# Designing a minibinder against a DUF4911 domain-containing protein from Aquificota

Target sequence, possibly one domain of the protein: MQFVEIAPDYFVNAAKVVQFRLLYLPERGGYCWVFTLEGGKNLFSIPFGDEEEARQWLAESFSGLSRLTERRRLEHREYDPTA

Starting binder: SLNLSARWVRYYIIGAINALKNGYAKAVKEALAYLIRSNFPAVRRFAEEFRRLLDEGKSREEILEFARRNWRDVLRRAEEAEAQ

Predicted starting complex, target first:
């Protein structure tokens, strides 16, 4: 059983997440993951500045997701939003 | 004050900067509200100055330059404090 912190101090049982998708939600501040739980409830991640940061966060947060071979997965410490 | 891990500090700093770049004032304010409540003093000071520049009507470019000069050091200091 794996719990994932999707917001500060907010943990979700990863086994109960049935789907997730990345949406651009500009009024929330950027790219958000939308997690659909068993039963159909939707939860939102914090907003990310671009798709690459959102995908890096997902790869770091949900162990076992197979995005490790994608060239777009980047270390967050190298991302510079002020460039 | 909030006990944000340095990982969350990083995401909120980057989120505020990106929201500013894209013109989403509400998202900037929301990210800063979390950072201002941080229990890391360097993070609070950074967020307070960021907000002050916004309230003073400084240009987007001027605020981005402030962020560029400071944000990595602020994050490094939060990471160091957390490791202790």

All structures and binding outcomes described here were predicted by computation, and none was measured.

## The rim around target P26 and E27

The first candidate changed the binder's Y to I at position 12, in helix 1, and Y to G at position 24, in the following loop. Neither tyrosine had assignable contacts, because the starting design could not be placed reliably on the target. Predicted binding was greatly improved, and this design became the current lead. I12 only grazed target P8, as G24 did target E27. Removing obstructive bulk may therefore have mattered more than adding contacts, although the two effects could not be separated.

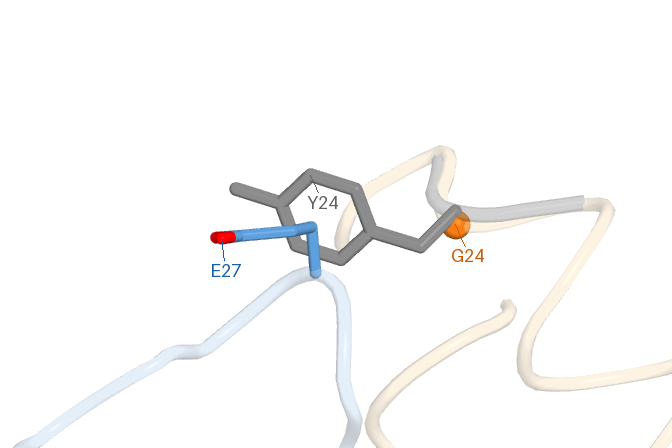
Y to G at position 24 near target E27, with the old binder overlaid on the new pose, the old side chain gray, the new residue orange and the target blue. These views use one predicted model apiece and draw its polar contacts as dashes; some don't hold up in repeat predictions, and the text doesn't count them.

The next candidate combined L to Y at position 4, N to A at position 22 and A to M at position 31. L4, in the opening loop, had rested on target P8, and N22, in helix 1, on target P26; A31, in helix 2, had no stable partner. The candidate came out ahead in the prediction, and all three substitutions were carried forward. Y4 stayed on target P8, A22 lay against target P26 and E27, and M31 reached target P47. Binder I12 also settled onto target P8. Broader nonpolar packing against these prolines plausibly explained the joint gain.

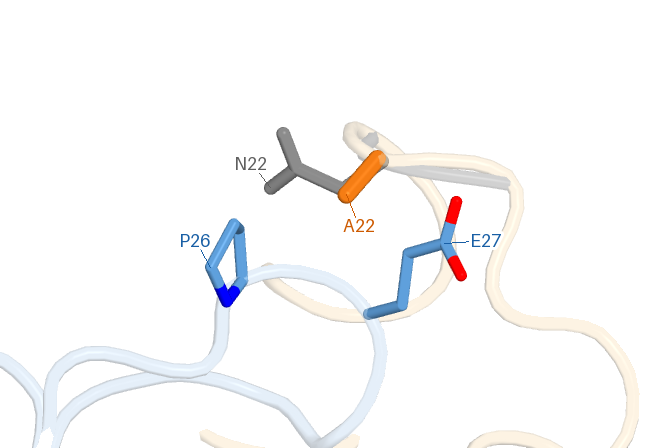
N to A at position 22, with target P26 and E27.

A to V at position 19, in helix 1, was paired with Y to D at position 34, in helix 2. A19 had lightly brushed target P26 through G29, while Y34 had covered target P8. The pair was computed to be strongly unfavorable, leaving the current lead in place. No reliable binding arrangement emerged. Branched valine may have crowded the target, or aspartate may have put a charge where a ring had suited the proline.

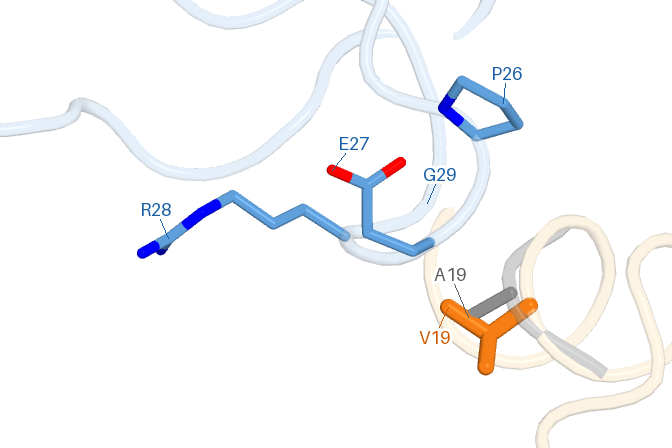
A to V at position 19, with target P26, E27, R28 and G29.

## Helix 1 along target P26, G29 and Y79

Another candidate carried N to Q at position 18, in helix 1, and Y to L at position 34. N18 had packed against target G29 and Y79, hydrogen bonding to the glycine's backbone and to the tyrosine, and Y34 had contacted target P8. Predicted binding was sharply reduced, and both substitutions were dropped. Q18 retained the bond to target Y79 but lost the backbone bond, L34 found no lasting contact, and binder W71 lost its hydrogen bond to target T82. Glutamine was perhaps too long to bridge both of asparagine's partners.

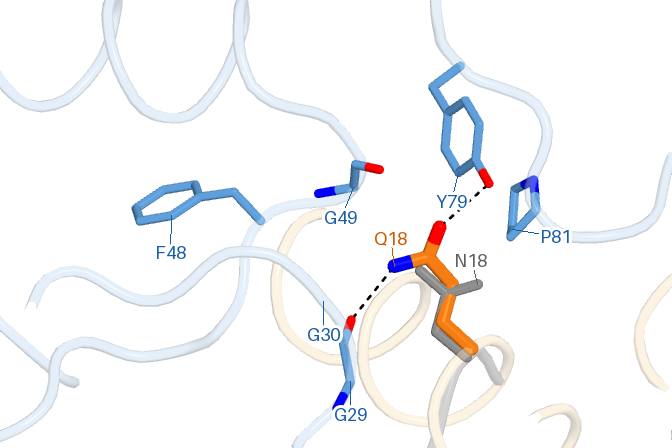
N to Q at position 18, with target G29, Y79 and neighboring residues.

I to Y at position 14, A to V at position 27 and Y to F at position 34 were then introduced together. I14, in helix 1, had nestled against target Y79 and P81, A27, in helix 2, against target R28, and Y34 against target P8. This candidate fell far behind the current lead in the prediction and was set aside. It could not be positioned with confidence, so crowding by the larger residues at 14 and 27 remained only a possible explanation.

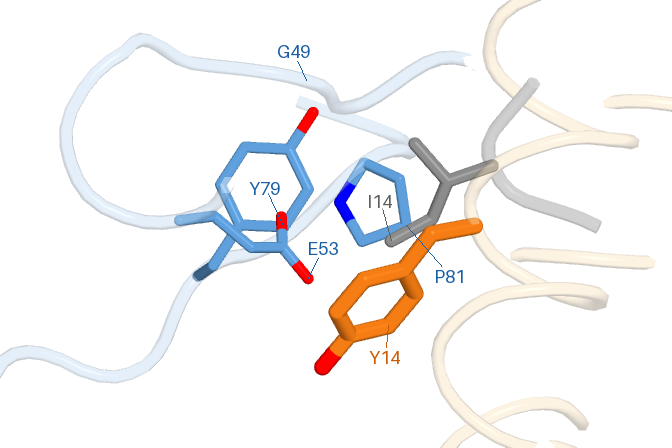
I to Y at position 14, with target G49, E53, Y79 and P81.

Y to F at position 34 recurred alongside A to D at position 22. The tyrosine had touched target P8, and the alanine target P26 and E27. The combination was computed to be highly unfavorable and was not retained. F34 still covered target P8, but D22 merely skimmed target Y24 and P26, and binder N18 stopped packing against target Y79. A carboxylate was probably ill suited to a proline surface next to the acidic target E27, though the missing hydroxyl at position 34 could also have contributed.

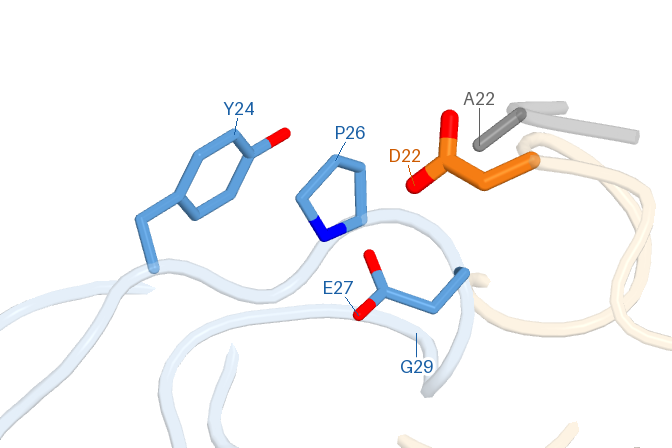
A to D at position 22, with target Y24, P26, E27 and G29.

## The patch around target P8, I46 and F48

The following candidate made two substitutions in helix 1, W to Y at position 8 and N to I at position 18. W8 had spread over target E5, I6, A7, P8 and I46 and hydrogen bonded to E5, while N18 had bridged target G29 and Y79. Predicted binding was reduced, so the current lead stood. Y8 bonded to the backbone of target A7 in place of E5 and no longer reached I6. I18 lay against target P26, G29, G30 and Y79, but its side chain could form no hydrogen bonds. The added packing apparently did not repay the smaller ring and the lost polar bridge.

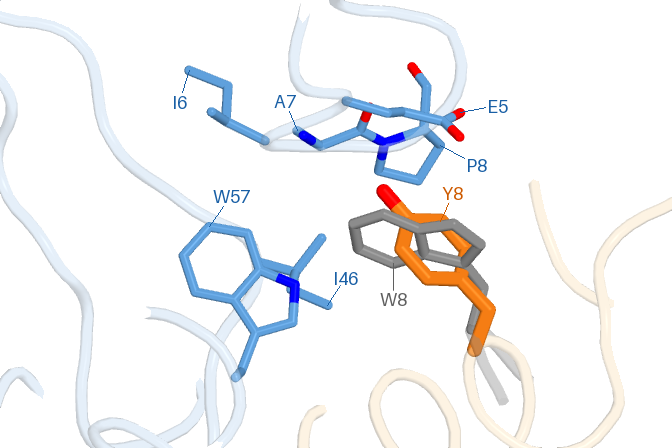
W to Y at position 8, with target E5 through P8, I46 and W57.

L to I at position 2, in the opening loop, came with A to L at position 22. L2 had leaned on target D9, and A22 on target P26 and E27. The candidate came out behind in the prediction and was discarded. I2 scarcely reached target D9, and L22 lay on target P26 and G29. Despite new hydrogen bonds elsewhere, binder N18 lost both its packing and its bond with target G29, suggesting that the larger leucine had intruded on that site.

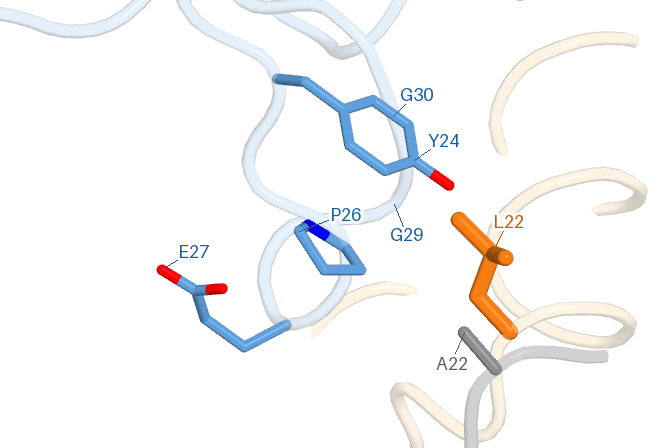
A to L at position 22, with target Y24, P26, E27, G29 and G30.

Next came Y to L at position 4, a reversion, and Y to P at position 11, in helix 1. Y4 had contacted target P8, and Y11 target I46, F48 and W57. The pair was computed to be favorable and gave the new current lead. L4 remained on target P8, and P11 on target I46 and F48. Binder R7 switched its salt bridge from target E60 to E5, and binder R37 gained one with target D9. Proline usually strains a helix, but its compact ring may have let the binder seat differently on this hydrophobic patch.

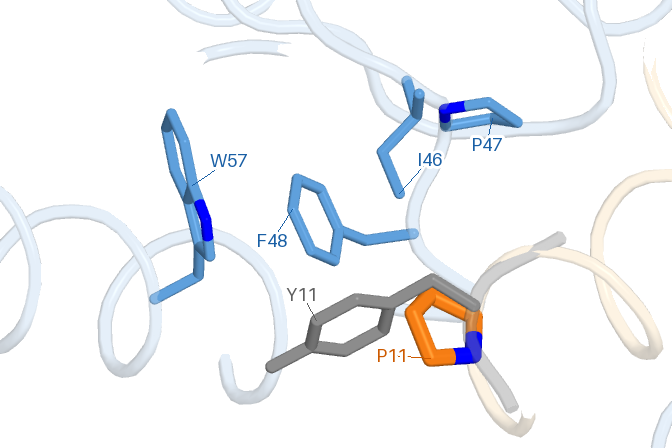
Y to P at position 11, with target I46, P47, F48 and W57.

P to Y at position 11 was then combined with I to V at position 14. P11 had sat on target I46 and F48, and I14 on target Y79 and P81. Predicted binding dropped steeply, and the current lead was kept. V14 preserved both partners, whereas Y11 lay against target F48, W57 and E60, hydrogen bonding to the glutamate. Binder R7 moved from target E5 back to E60, and binder R37 parted from target D9, consistent with a return to the earlier seating.

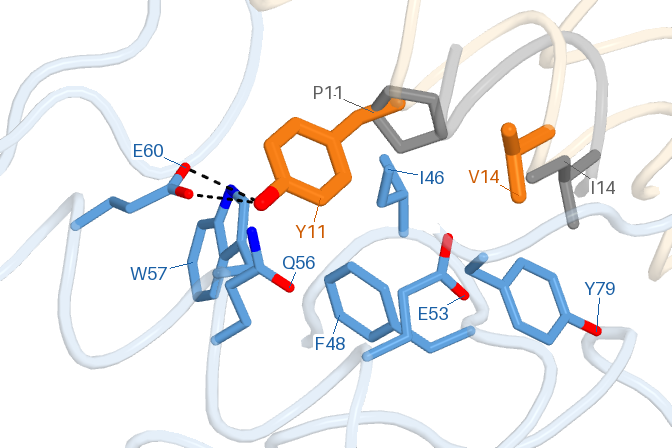
P to Y at position 11 and I to V at position 14, with target residues including I46, F48, W57, E60 and Y79.

A related candidate repeated P to Y at position 11 and I to V at position 14, replacing the same nonpolar contacts, and added A to K at position 33, a helix 2 site with no stable target partner. It too came out far behind the current lead in the prediction and was rejected. K33 found no partner, Y11 again bonded to target E60, and V14 additionally touched target E53. Binder R7 lost target E5, and binder R10 lost its links to target E78 and Y79. The lysine apparently could not offset the changes in helix 1.

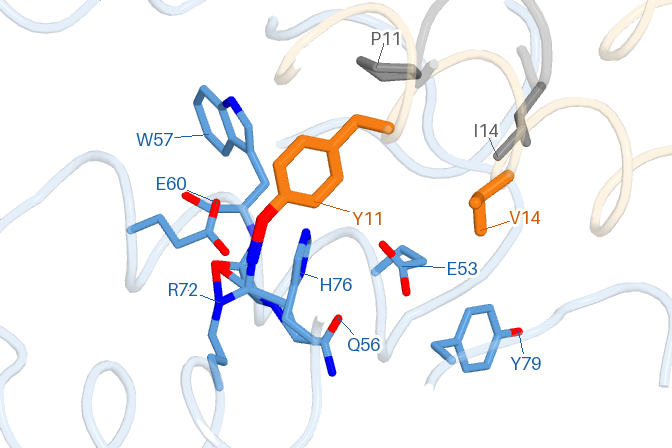
P to Y at position 11 and I to V at position 14, with target residues including E53, W57, E60 and Y79.

## The binder's loops and helix 1 face

Two reversions, A to N at position 22 and G to Y at position 24, accompanied S to V at position 38, in a loop. A22 had rested on target P26, G24 had grazed target E27, and S38 had made no persistent contact. The set was computed to be strongly unfavorable and was not adopted. N22 only brushed target Y24 and P26, the binder's Y24 covered target P26 and E27, and V38 stayed unengaged. Binder R7 lost target E5, and binder W71 no longer packed against target T82, so bulk at the rim may have shifted the wider interface.

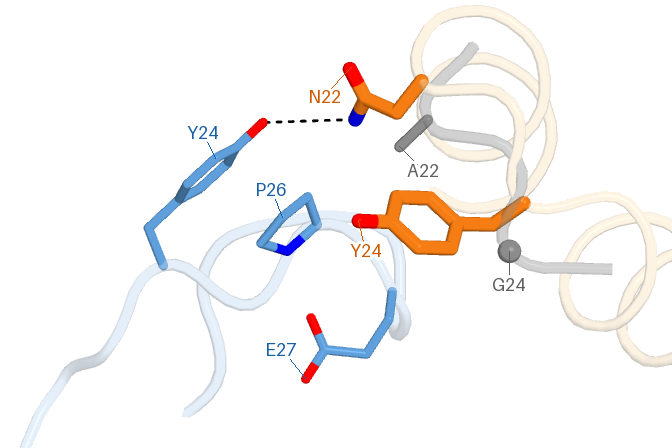
A to N at position 22 and G to Y at position 24, with target Y24, P26 and E27.

P to Y at position 11 and A to K at position 33 were also tested with I14 intact. Of the old residues, only P11 had steadily engaged the target, at I46 and F48. Predicted binding was greatly reduced, and the current lead remained. Y11 touched target I46, F48 and W57, while K33 again had no partner. The salt bridges to target E5 and D9 disappeared, as did the packing of binder W8 on target W57. Tyrosine at 11, common to three unfavorable candidates, was the likeliest cause, though it was never tested alone.

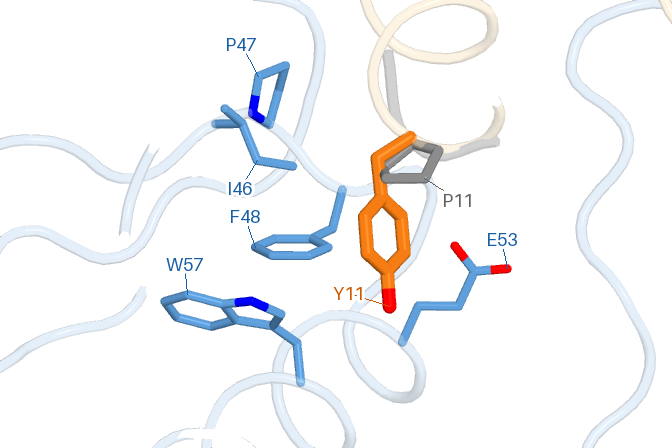
P to Y at position 11, with target I46, P47, F48, E53 and W57.

## The polar contacts around target Y79

N to S at position 18 was coupled with A to V at position 27. N18 had bonded to target G29 and Y79, and A27 had abutted target R28. The prediction put this candidate far behind, and it was dropped. S18 held only the backbone bond to target G29, while V27 touched target R28 and P47. Although backbone bonds formed nearby, binder R10 lost target E78 and Y79, and binder P11 lost target I46. Serine was probably too short for the bridge, and valine may have displaced the helices.

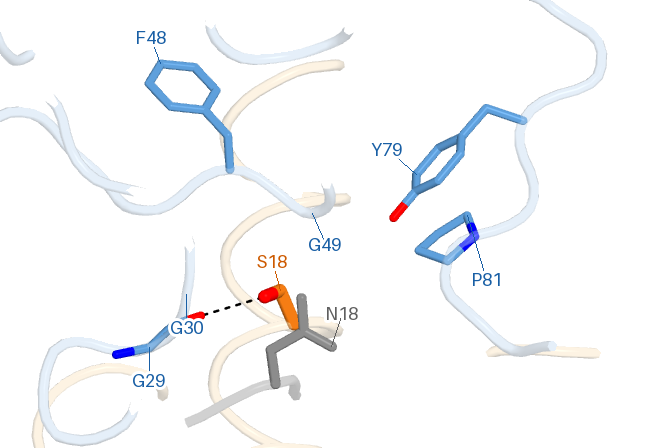
N to S at position 18, with target G29, G30, F48, G49, Y79 and P81.

A further candidate introduced N to R at position 18, the bridge between target G29 and Y79, and Y to I at position 34, which had covered target P8. Predicted binding was much reduced, and neither substitution was kept. I34 still touched target P8. R18 retained target Y79 but bonded to the backbone of target G49 instead of G29, and binder R10 lost its links to target E53, E78 and Y79. A second long, positive side chain may have disturbed that network.

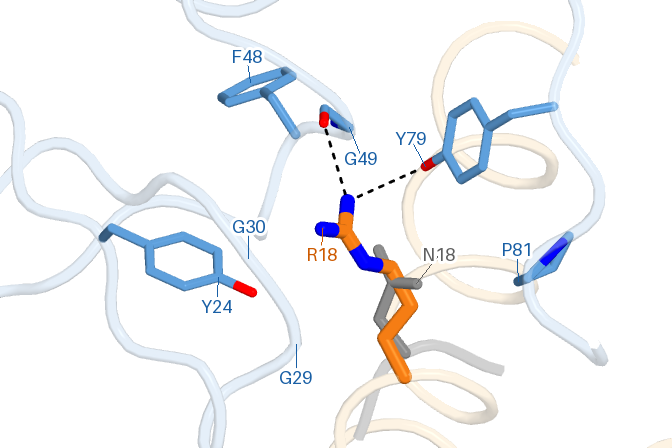
N to R at position 18, with target residues including G29, G49 and Y79.

R to E at position 10, in helix 1, was joined by G to Q at position 24. R10 had formed salt bridges with target E53 and E78 and bonded to the backbone of target Y79, while G24 had skimmed target E27. The pair was computed to be highly unfavorable, and the current lead was retained. No dependable complex was obtained. Repulsion from the two target glutamates was a plausible cause, though added bulk at 24 could not be excluded.

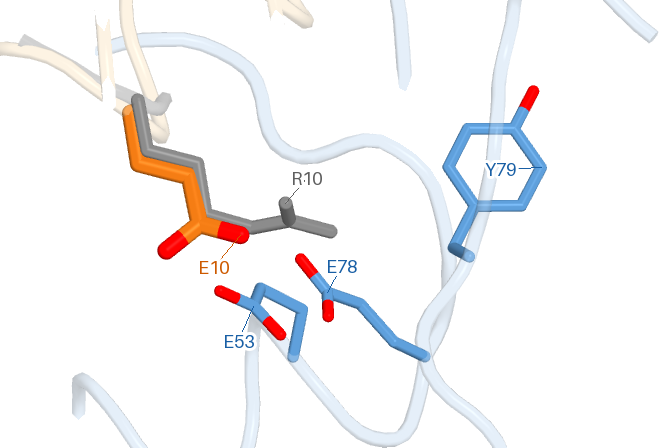
R to E at position 10, with target E53, E78 and Y79.

## The whole interface

The best design overall was: SLNLSARWVRPIIIGAINALKAGGAKAVKEMLAYLIRSNFPAVRRFAEEFRRLLDEGKSREEILEFARRNWRDVLRRAEEAEAQ

It carried P11, I12, A22, G24 and M31 in place of the starting residues, had a confidently modeled interface, and came out far ahead of the start in the prediction.

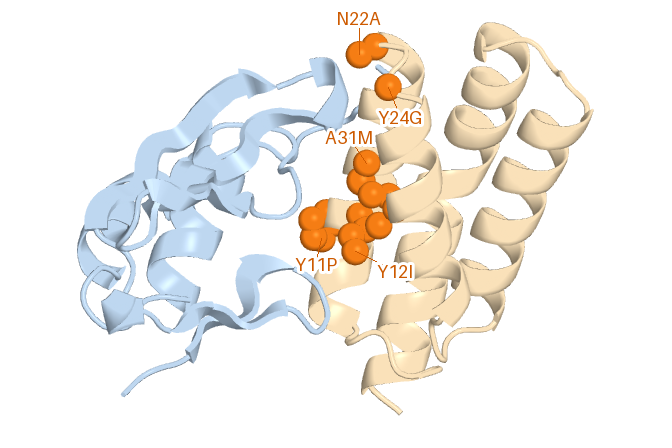
The final complex, with the target pale blue, the binder pale orange and side chains that differ from the start as orange spheres.

The predictions favored an interface carried by binder helix 1, although grouped substitutions left individual preferences as inferences. Its nonpolar face used a broad aromatic, W8, across target E5 through P8, I46 and W57, compact P11 on target I46 and F48, and aliphatic I14 and I17 around target P81. Binder L4, I12 and Y34 surrounded target P8, and binder M31 covered target P47.

Among polar contacts, the favored design used the short amide of N18 to bridge target G29 and Y79. Arginines met the target's acids: binder R7 with E5, R10 with E53 and E78, R37 with D9, and R72 with D80. In helix 4, binder W71 lay across target D80 through T82.

At the rim spanning target P26 through G29, the predictions favored small binder residues, namely A19, A22, G24 and A27. They disfavored candidates that enlarged those residues, restored tyrosine at 11, placed an acid at 10 or 22, or replaced binder W8, I14, N18 or Y34, even when new contacts appeared.